# Designing a minibinder against a BrnT family toxin

The target is a BrnT family toxin from Luteibacter, or possibly one domain of it, and the binder has 81 residues. Every structure and change in binding here comes from computer prediction, with nothing measured in the lab.

Target sequence: MAIHFEWDETKALANKAKHGVSFRSALAVFLDAHALDRHDKGDHTEDRFVTLGLVQGYLLVVVYTLRHDAVRLISAREATRHEAIPYWKHRSIHARP

Starting binder: MNIIRIPRIADDLTLEVLDEDDVERTLPVTLADDTVTAEVPDSIRVRTSATDRPDGSILVRVLARTRDGQELALPAYVEPQ

This is the structural model for those sequences.
């Protein structure tokens, strides 16, 4: 058994139409050990996480929740040029003593 | 001593973190019904995946590996204690 991924198919189609990013392809963000994470504590009933990670040469911003036995995707889009700056800066300035 | 706590997303899990030298460090884990708790020894300087820590906690990417061989990186907090 593996970690379970889930999403609303209607939202996945809307996301693809709006952003050009399929949720299935966005799953690869969870293979990027160097991704940047943010905890979005808005007024949601569940905490959301926002991950900026590299997928097949593109930086994506993926929003999701962590549930008991699943990761539920909410949205996925390509990062803007401004958003990409901290990803590359963090990866390039990590010192090795 | 610090700990990491994540939901128990599989029956058996190994957890690794990156240290500040990008070396993967396997953490000792305790499995409970709904939670996996990992100990982060003081000797490991864990690489943060976040830019802010408003409550002094550290958000990190945890590399979870299942018995089936899947490997996924997920966010988790490193809590002092």
């Amino acid at each position: 058994m593996a970690i379970h991924f889930e999403w609303d198919e209607t939202k996945a189609l809307a996301n693809k139409a709006k952003h050009g990013v399929s949720f299935r392809s966005a799953l690869a963000v969870f293979l990027d050990a160097h991704a940047l994470d943010r905890h979005d504590k808005g007024d949601h009933t569940e905490d959301r996480f926002v991950t900026l990670g590299l997928v097949q040469g593109y930086l994506l911003v993926v929003v999701y929740t962590l549930r008991h036995d699943a990761v539920r995707l909410i949205s996925a889009r390509e990062a803007t040029r401004h958003e990409a700056i901290p990803y590359w800066k963090h990866r390039s300035i990590h010192a090795r003593p | 001593m610090n700990i990491i706590r994540i939901p128990r997303i599989a029956d058996d899990l190994t957890l690794e973190v990156l240290d500040e030298d990008d070396v993967e460090r396997t953490l000792p884990v305790t499995l409970a019904d709904d939670t996996v708790t990992a100990e982060v020894p003081d000797s490991i300087r864990v690489r943060t995946s976040a830019t802010d820590r408003p409550d002094g906690s550290i958000l990190v990417r945890v590399l979870a590996r299942t018995r089936d061989g899947q490997e996924l990186a997920l966010p988790a907090y490193v809590e002092p204690q």

The site spans several target strands and their neighboring loops and helices. It offers hydrophobic side chains (I3, F30, F49, L66), an acid (D37) and histidines (H39, H68). Each candidate edits the binder and is compared with the template, the best design so far, which is initially the starting binder.

## A10P+L18V

Loop residue A10 grazes target M1, and strand residue L18 rests on target A33. Is binding preserved with A10P+L18V?

No, it is predicted to fall sharply, and no reliable complex emerges. Proline may restrict the loop, or the shorter valine may fall short of target A33.

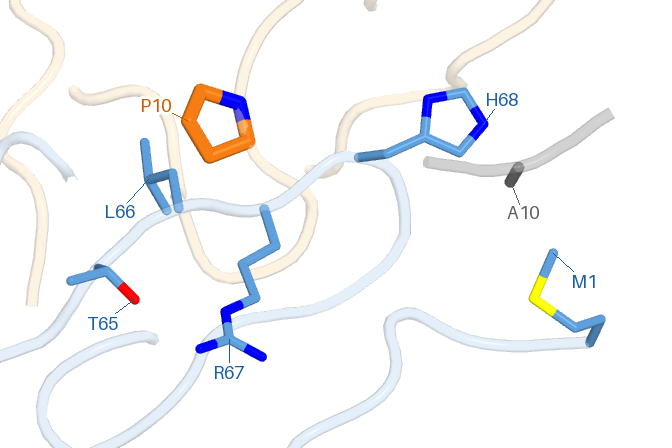
A10P on the template's pose near target M1 and H68, with the old side chain gray, the new one orange and target residues blue. These views use one predicted model apiece and draw its polar contacts as dashes; the text goes by what most predictions agree on, which may be fewer bonds.

## I9L+Y77W

In a loop, I9 touches target I3, while strand residue Y77 lies against target H39 and hydrogen bonds to it. Does I9L+Y77W tighten or loosen binding?

It loosens it greatly, by the look of the prediction, which finds no dependable pose. Tryptophan lacks tyrosine's hydroxyl, but the contacts cannot establish a cause.

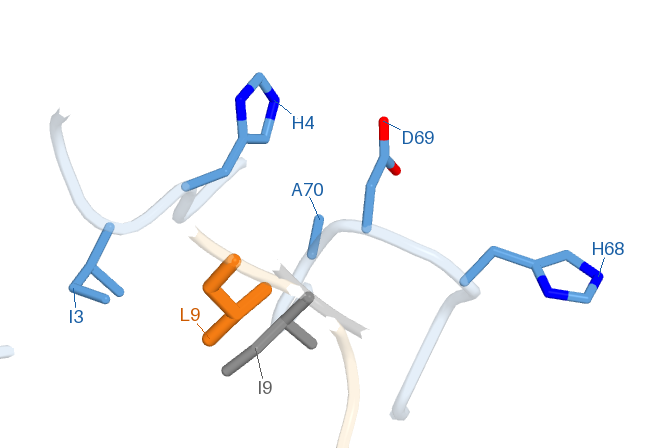
I9L beside target I3, D69 and A70.

## D34E+R61Q+D68I+L74M

Loop residue D34 touches target H68, while D68 has no regular partner. On the strands, L74 meets target F30, and R61 forms a salt bridge with target D37 and hydrogen bonds to the target's V29 and D32 backbone. Should we expect these edits to boost binding?

No, expect a steep decline, with no trustworthy placement. Neutral glutamine cannot form the salt bridge, which makes it one suspect among four.

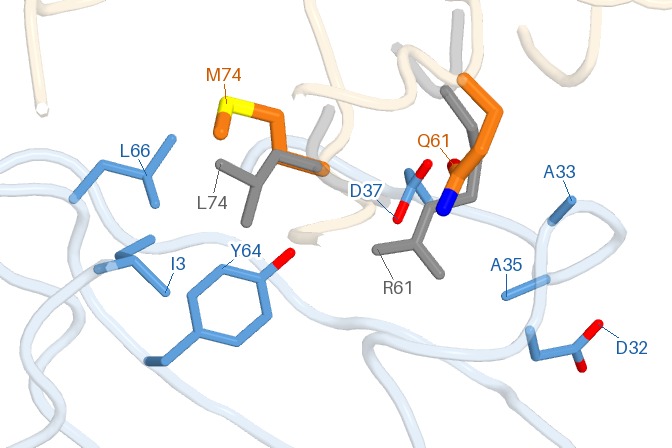
R61Q and L74M on the template's pose near target D32, D37 and Y64.

## I9L+L63F

I9 sits against target I3, and strand residue L63 against target A33. Would you keep I9L+L63F or drop it?

Drop it; predicted binding suffers badly and the pose becomes uncertain. Both positions stay hydrophobic, and the contacts offer no explanation.

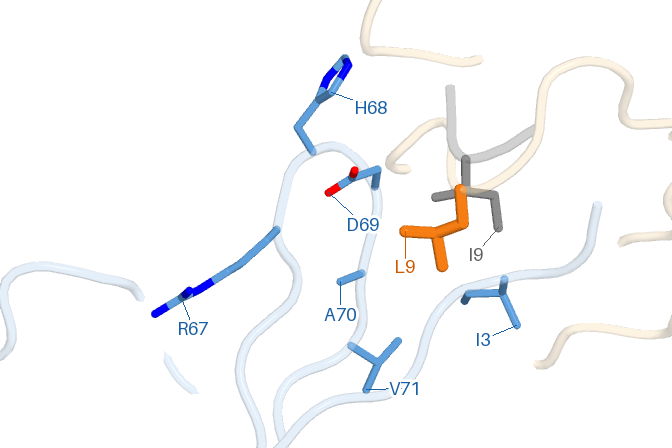
I9L on the template's pose near target I3, H68 and A70.

## R47G+P75Y

Loop residue R47 hydrogen bonds to target H90. Strand residue P75 nestles among target D37, F49, Y64 and L66. What does R47G+P75Y do to affinity?

It lowers predicted affinity drastically, leaving no convincing complex. Glycine removes the side chain that reaches target H90, and tyrosine may be too large for proline's niche.

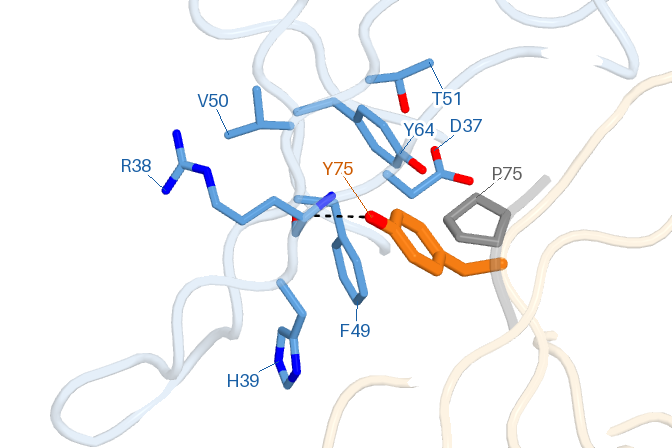
P75Y among target D37, F49 and Y64.

## R61Y+Y77L

R61 pairs with target D37, and Y77 with target H39. Which direction does binding move with R61Y+Y77L?

Far downward in the prediction, with no settled pose. Tyrosine lacks arginine's charge and leucine has no side-chain hydrogen bond to offer, so two polar anchors may go at once.

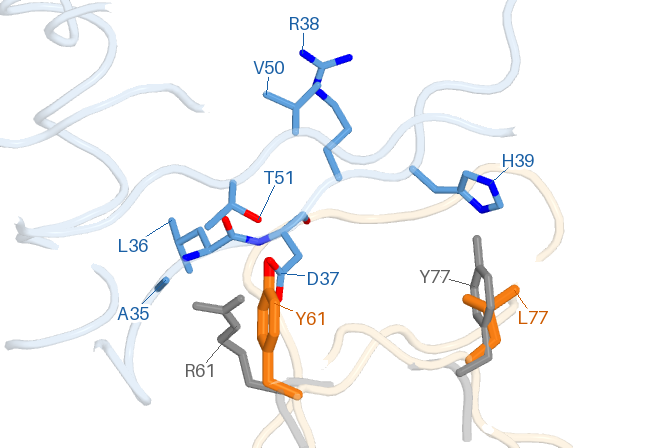
R61Y and Y77L on the template's pose near target D37 and H39.

## D11E+E20R

Both positions are in loops, where D11 brushes target M1 and E20 has no lasting contact. Does binding survive D11E+E20R?

No, it is predicted to be much reduced, and the binder cannot be placed reliably. Such sparse contacts do not explain the loss.

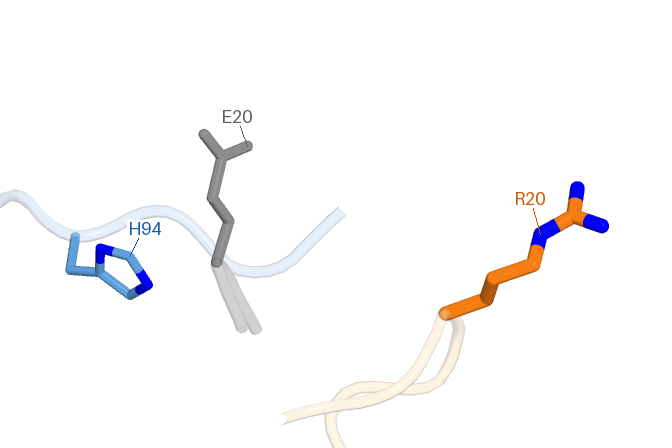
E20R on the template's pose near target H94.

## R47K+A50N+L72K+L74V

In loops, R47 bonds to target H90 and A50 skims target D37. Strand residues L72 and L74 cover target I3 and F30, respectively. Is binding tighter or looser with these edits?

Much looser, the modelling suggests, with no credible pose. A charged lysine and a shorter valine plausibly cover that hydrophobic patch poorly, though neither is tested alone.

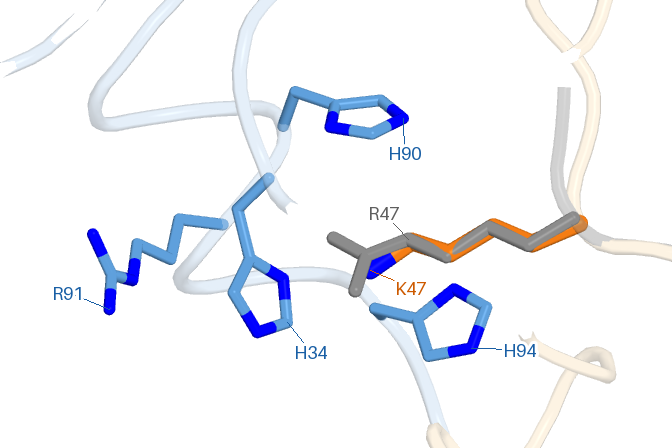
R47K on the template's pose near target H90 and H94.

## I6M+I9L

Strand residue I6 makes no consistent target contact, and I9 touches target I3. Should we expect a boost from I6M+I9L?

Yes, a boost is predicted, and this becomes the template. L9 keeps target I3, reaches target L66 and forms a backbone hydrogen bond with target D69, while M6 stays off the interface. Binder L59 gains target F49, though T48 loses its bond to target H90.

The loop may now sit better against the target. Since I9L also appears in two weaker candidates, its value seems to depend on the accompanying edits.

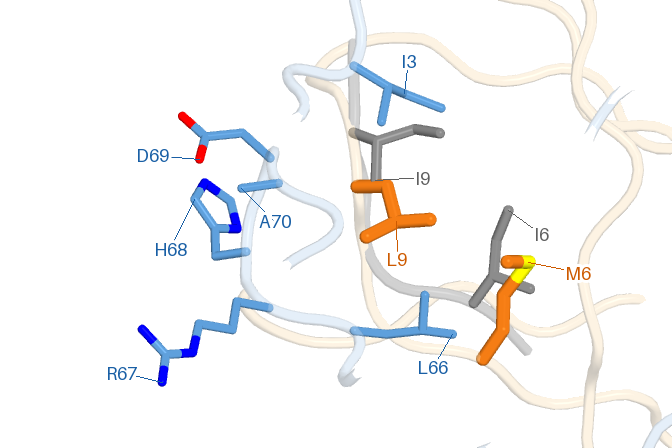
I9L and I6M near target I3, L66 and D69.

## T51D+I58R+A64V+Y77W

Loop residue T51 grazes target D37, while strand residues I58 and A64 have no regular partners. Y77 now lies against target H39 and F49 and hydrogen bonds to target H39 and D47. Is this set one to keep or drop?

Keep it; predicted binding improves, making it the template. W77 lies against all three target residues and bonds to D47 alone. D51 meets target R38, V64 brushes target I3, and R58 makes no steady contact.

A broader ring and an acid beside an arginine could both help. Neither is isolated, and Y77W fared poorly in its earlier pairing.

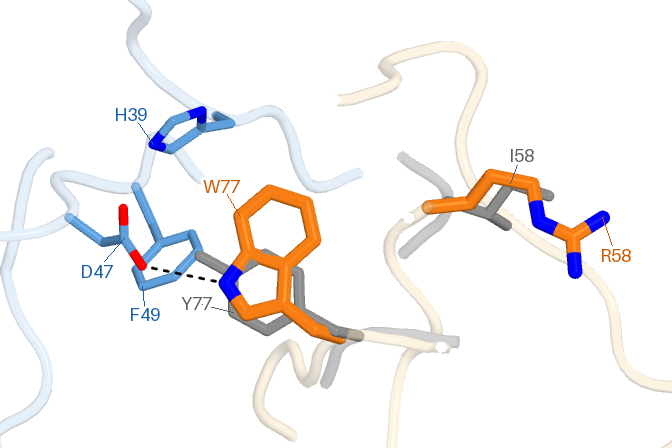
Y77W and I58R with target H39, D47 and F49.

## P7Q+D51H

Strand residue P7 rests on target L66, and D51 on target R38. What happens to affinity with P7Q+D51H?

Nothing meaningful; predicted affinity holds steady and the template stays. Q7 adds target R67, while H51 loses touch with the target and W77 loses its bond to target D47. Gains and losses may cancel, or these contacts may matter little.

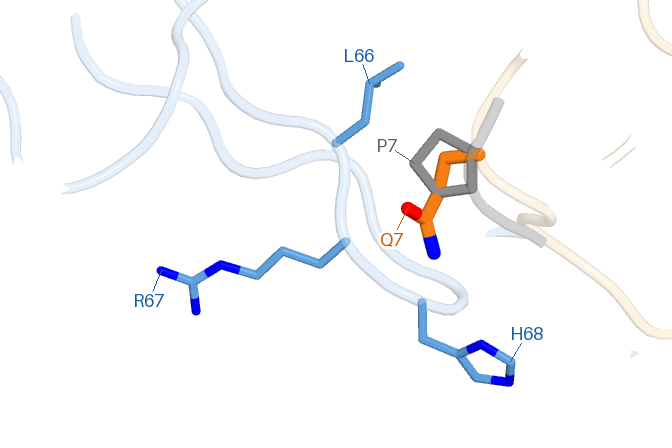
P7Q beside target L66, R67 and H68.

## D12G+S49G

Of these loop residues, D12 has no stable contact and S49 only skims target D37. Which way does binding go with D12G+S49G?

Nowhere; the prediction stays about flat, so the template is retained. Neither glycine holds a target contact, and the side chains removed probably contributed little.

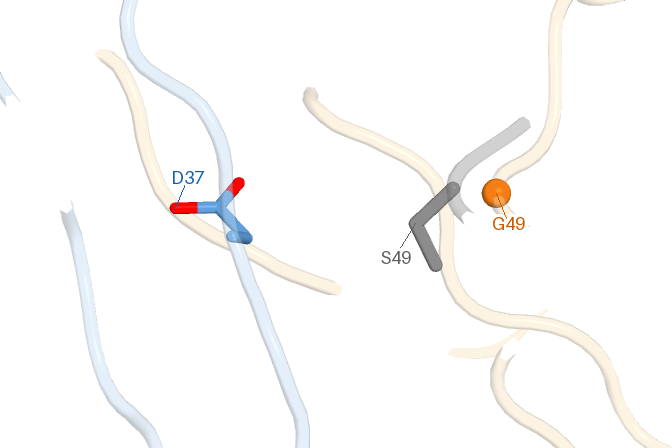
S49G near target D37.

## R8E+D34Q+T66Q+L74V

In loops, R8 makes backbone hydrogen bonds with target H68 and D69, and D34 brushes target H68. Strand residues T66 and L74 touch target I3 and F30, respectively. Is binding preserved after these edits?

No, a large loss is predicted, with no dependable complex. Glutamate may be repelled by target D69, or valine may cover target F30 less well.

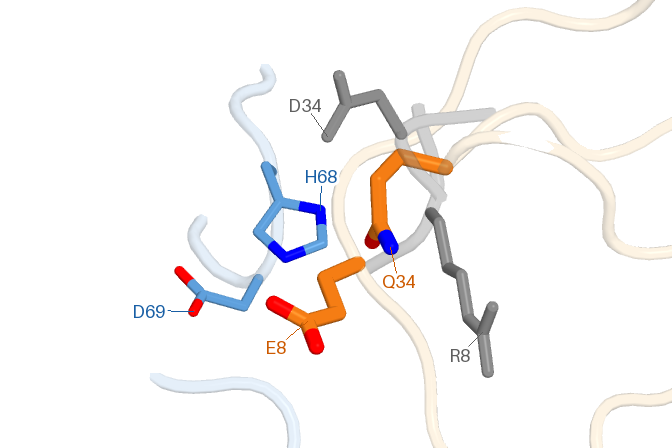
R8E and D34Q on the template's pose near target H68 and D69.

## L18T+D34Q+R61Q+V64L

L18 lightly touches target A33 and H34, D34 grazes target H68, and V64 grazes target I3. R61 holds its salt bridge to target D37. Do these edits tighten or loosen binding?

They loosen it severely, judging by the prediction, and the pose is unresolved. This is again consistent with a need for R61's charge, although three other edits accompany its loss.

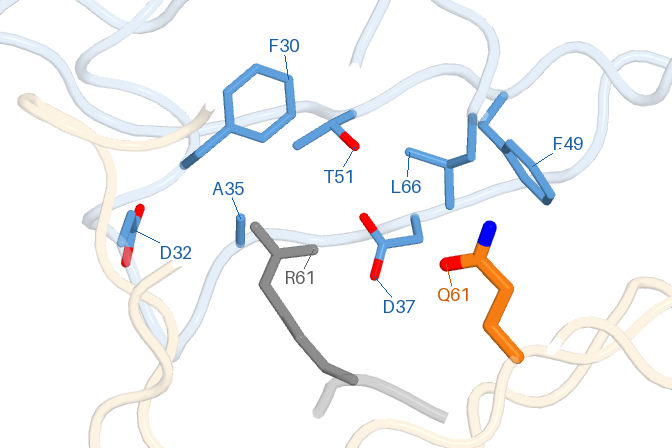
R61Q on the template's pose near target D32, A35 and D37.

## L18I+L63F

L18 sits at the rim by target A33 and H34, and L63 rests on target A33. Is a boost likely from L18I+L63F?

Yes, binding is predicted to improve, and the template takes both edits. F63 stays on target A33, while I18 just reaches target R96. Binder P7, D34 and D51 gain target R67, H68 and H39, respectively, though a few other contacts lapse.

The larger ring may help settle the binder across the site. L63F fared badly with I9L on the starting binder, so the surrounding sequence seems to matter.

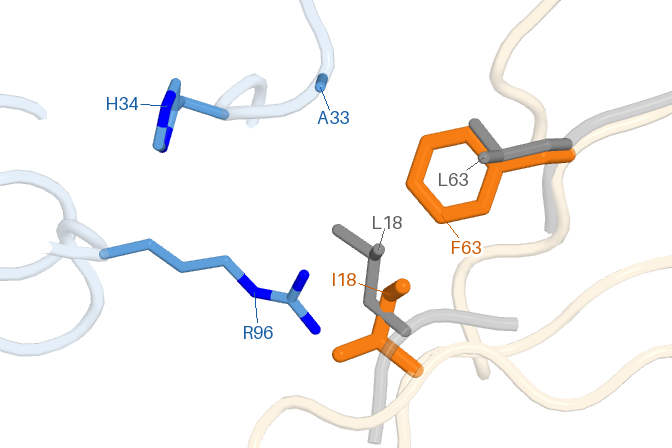
L63F and L18I near target A33, H34 and R96.

## I3T+D33G

The binder's own I3, in its first strand, has no regular target contact. Loop residue D33 makes a backbone hydrogen bond to target H68. Would you keep I3T+D33G?

Drop it; predicted binding suffers heavily. Neither new residue holds a contact, and binder D51 lets go of target R38 and the H39 backbone. Glycine may make the loop too flexible, or threonine may weaken the binder's fold.

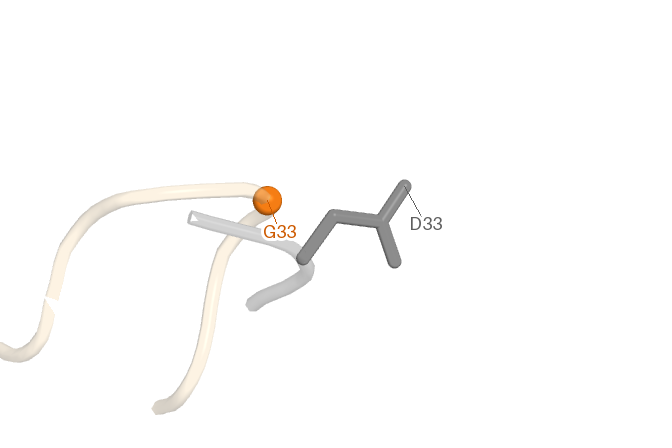
D33G, with no target residue close enough to be drawn.

## E16A+E71V

On the strands, E16 has no steady partner and E71 barely reaches target L31. What does E16A+E71V do to affinity?

Very little; computed affinity is about the same, and the template stands. A16 remains off the interface and V71 only brushes target F30 and L31, so both positions appear peripheral.

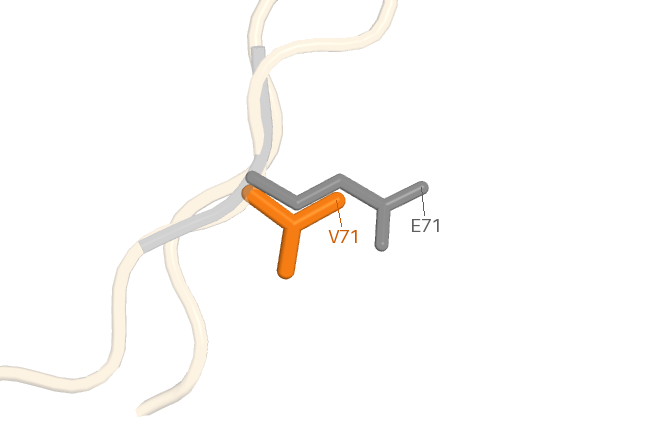
E71V, with no target residue near enough to be shown.

## I18W+L59E+Q70V+A73I

All four are strand positions. I18 grazes target R96, and L59 lies across target D37, R38, H39 and F49. Q70 hydrogen bonds to the backbone of target I3, and A73 to that of target F30. Where does binding move with these edits?

Steeply downward in the prediction, with no reliable placement. Glutamate would put a negative charge beside target D37 and F49, and valine lacks glutamine's amide, so either could contribute.

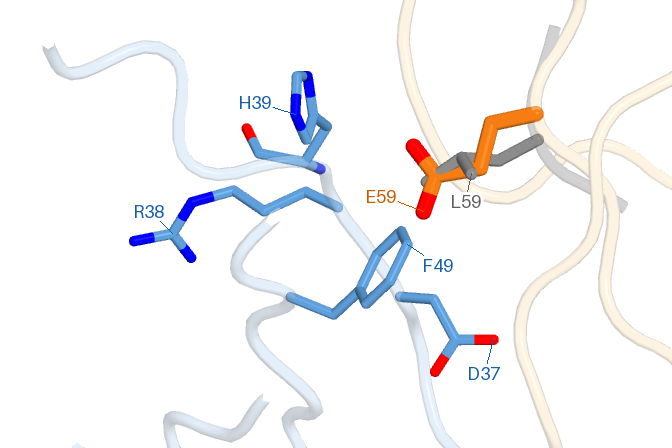
L59E on the template's pose near target D37, R38, H39 and F49.

## P7W+R8G+D22Q+E24Q

P7 touches target L66 and R67, and R8 shares a backbone hydrogen bond with target D69. On another strand, D22 skims target H94 and R96, and E24 forms a salt bridge with target R96. Does binding hold up under these edits?

No, it is predicted to drop greatly, without a convincing pose. Possible causes include crowding by tryptophan, a looser loop and the lost salt bridge.

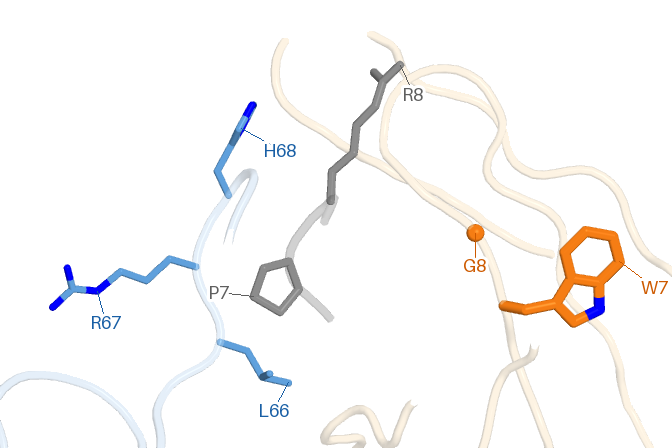
P7W and R8G on the template's pose near target L66, R67 and H68.

## What this target wants

The best design carries I6M+I9L+L18I+T51D+I58R+L63F+A64V+Y77W. It is predicted to bind far better than the starting binder, with a confidently modelled interface.

Final binder: MNIIRMPRLADDLTLEVIDEDDVERTLPVTLADDTVTAEVPDSIRVRTSADDRPDGSRLVRVFVRTRDGQELALPAWVEPQ

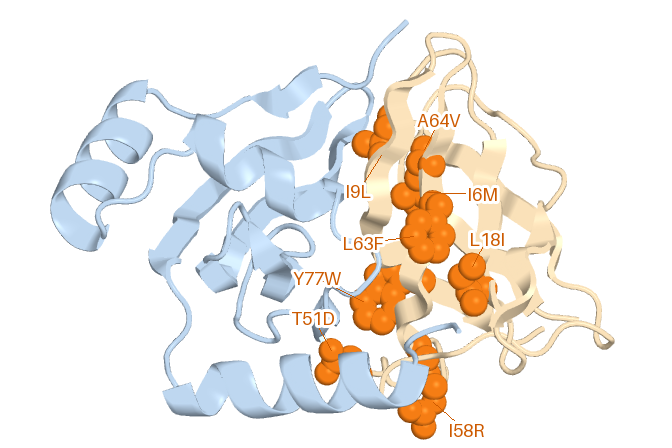
The final complex, with the target pale blue, the binder pale orange and side chains that differ from the start as orange spheres.

The predictions favor a hydrophobic center on the binder. L9 and L72 cover target I3, L72 and L74 cover target F30, and F63 rests on target A33. Around target F49, they favor leucine at binder position 59, compact proline at 75 and an aromatic ring at 77, where tryptophan also bonds to target D47.

Polar anchors surround this center. Binder R61 pairs with target D37, and every candidate replacing it fares far worse, as does every one replacing L74 or D34. Binder D33 and D34 meet target H68, E24 pairs with target R96, and backbone bonds join binder R8 and A73 to target D69 and F30.

The predictions argue against removing R61's charge, putting charges at binder positions 59 or 72, adding bulk at 75, or placing glycine at 8 or 33. Binder positions 12, 16, 49 and 71 look tolerant. Because every candidate combines edits, these preferences are inferences, and an edit that disappoints in one combination may be worth trying in another.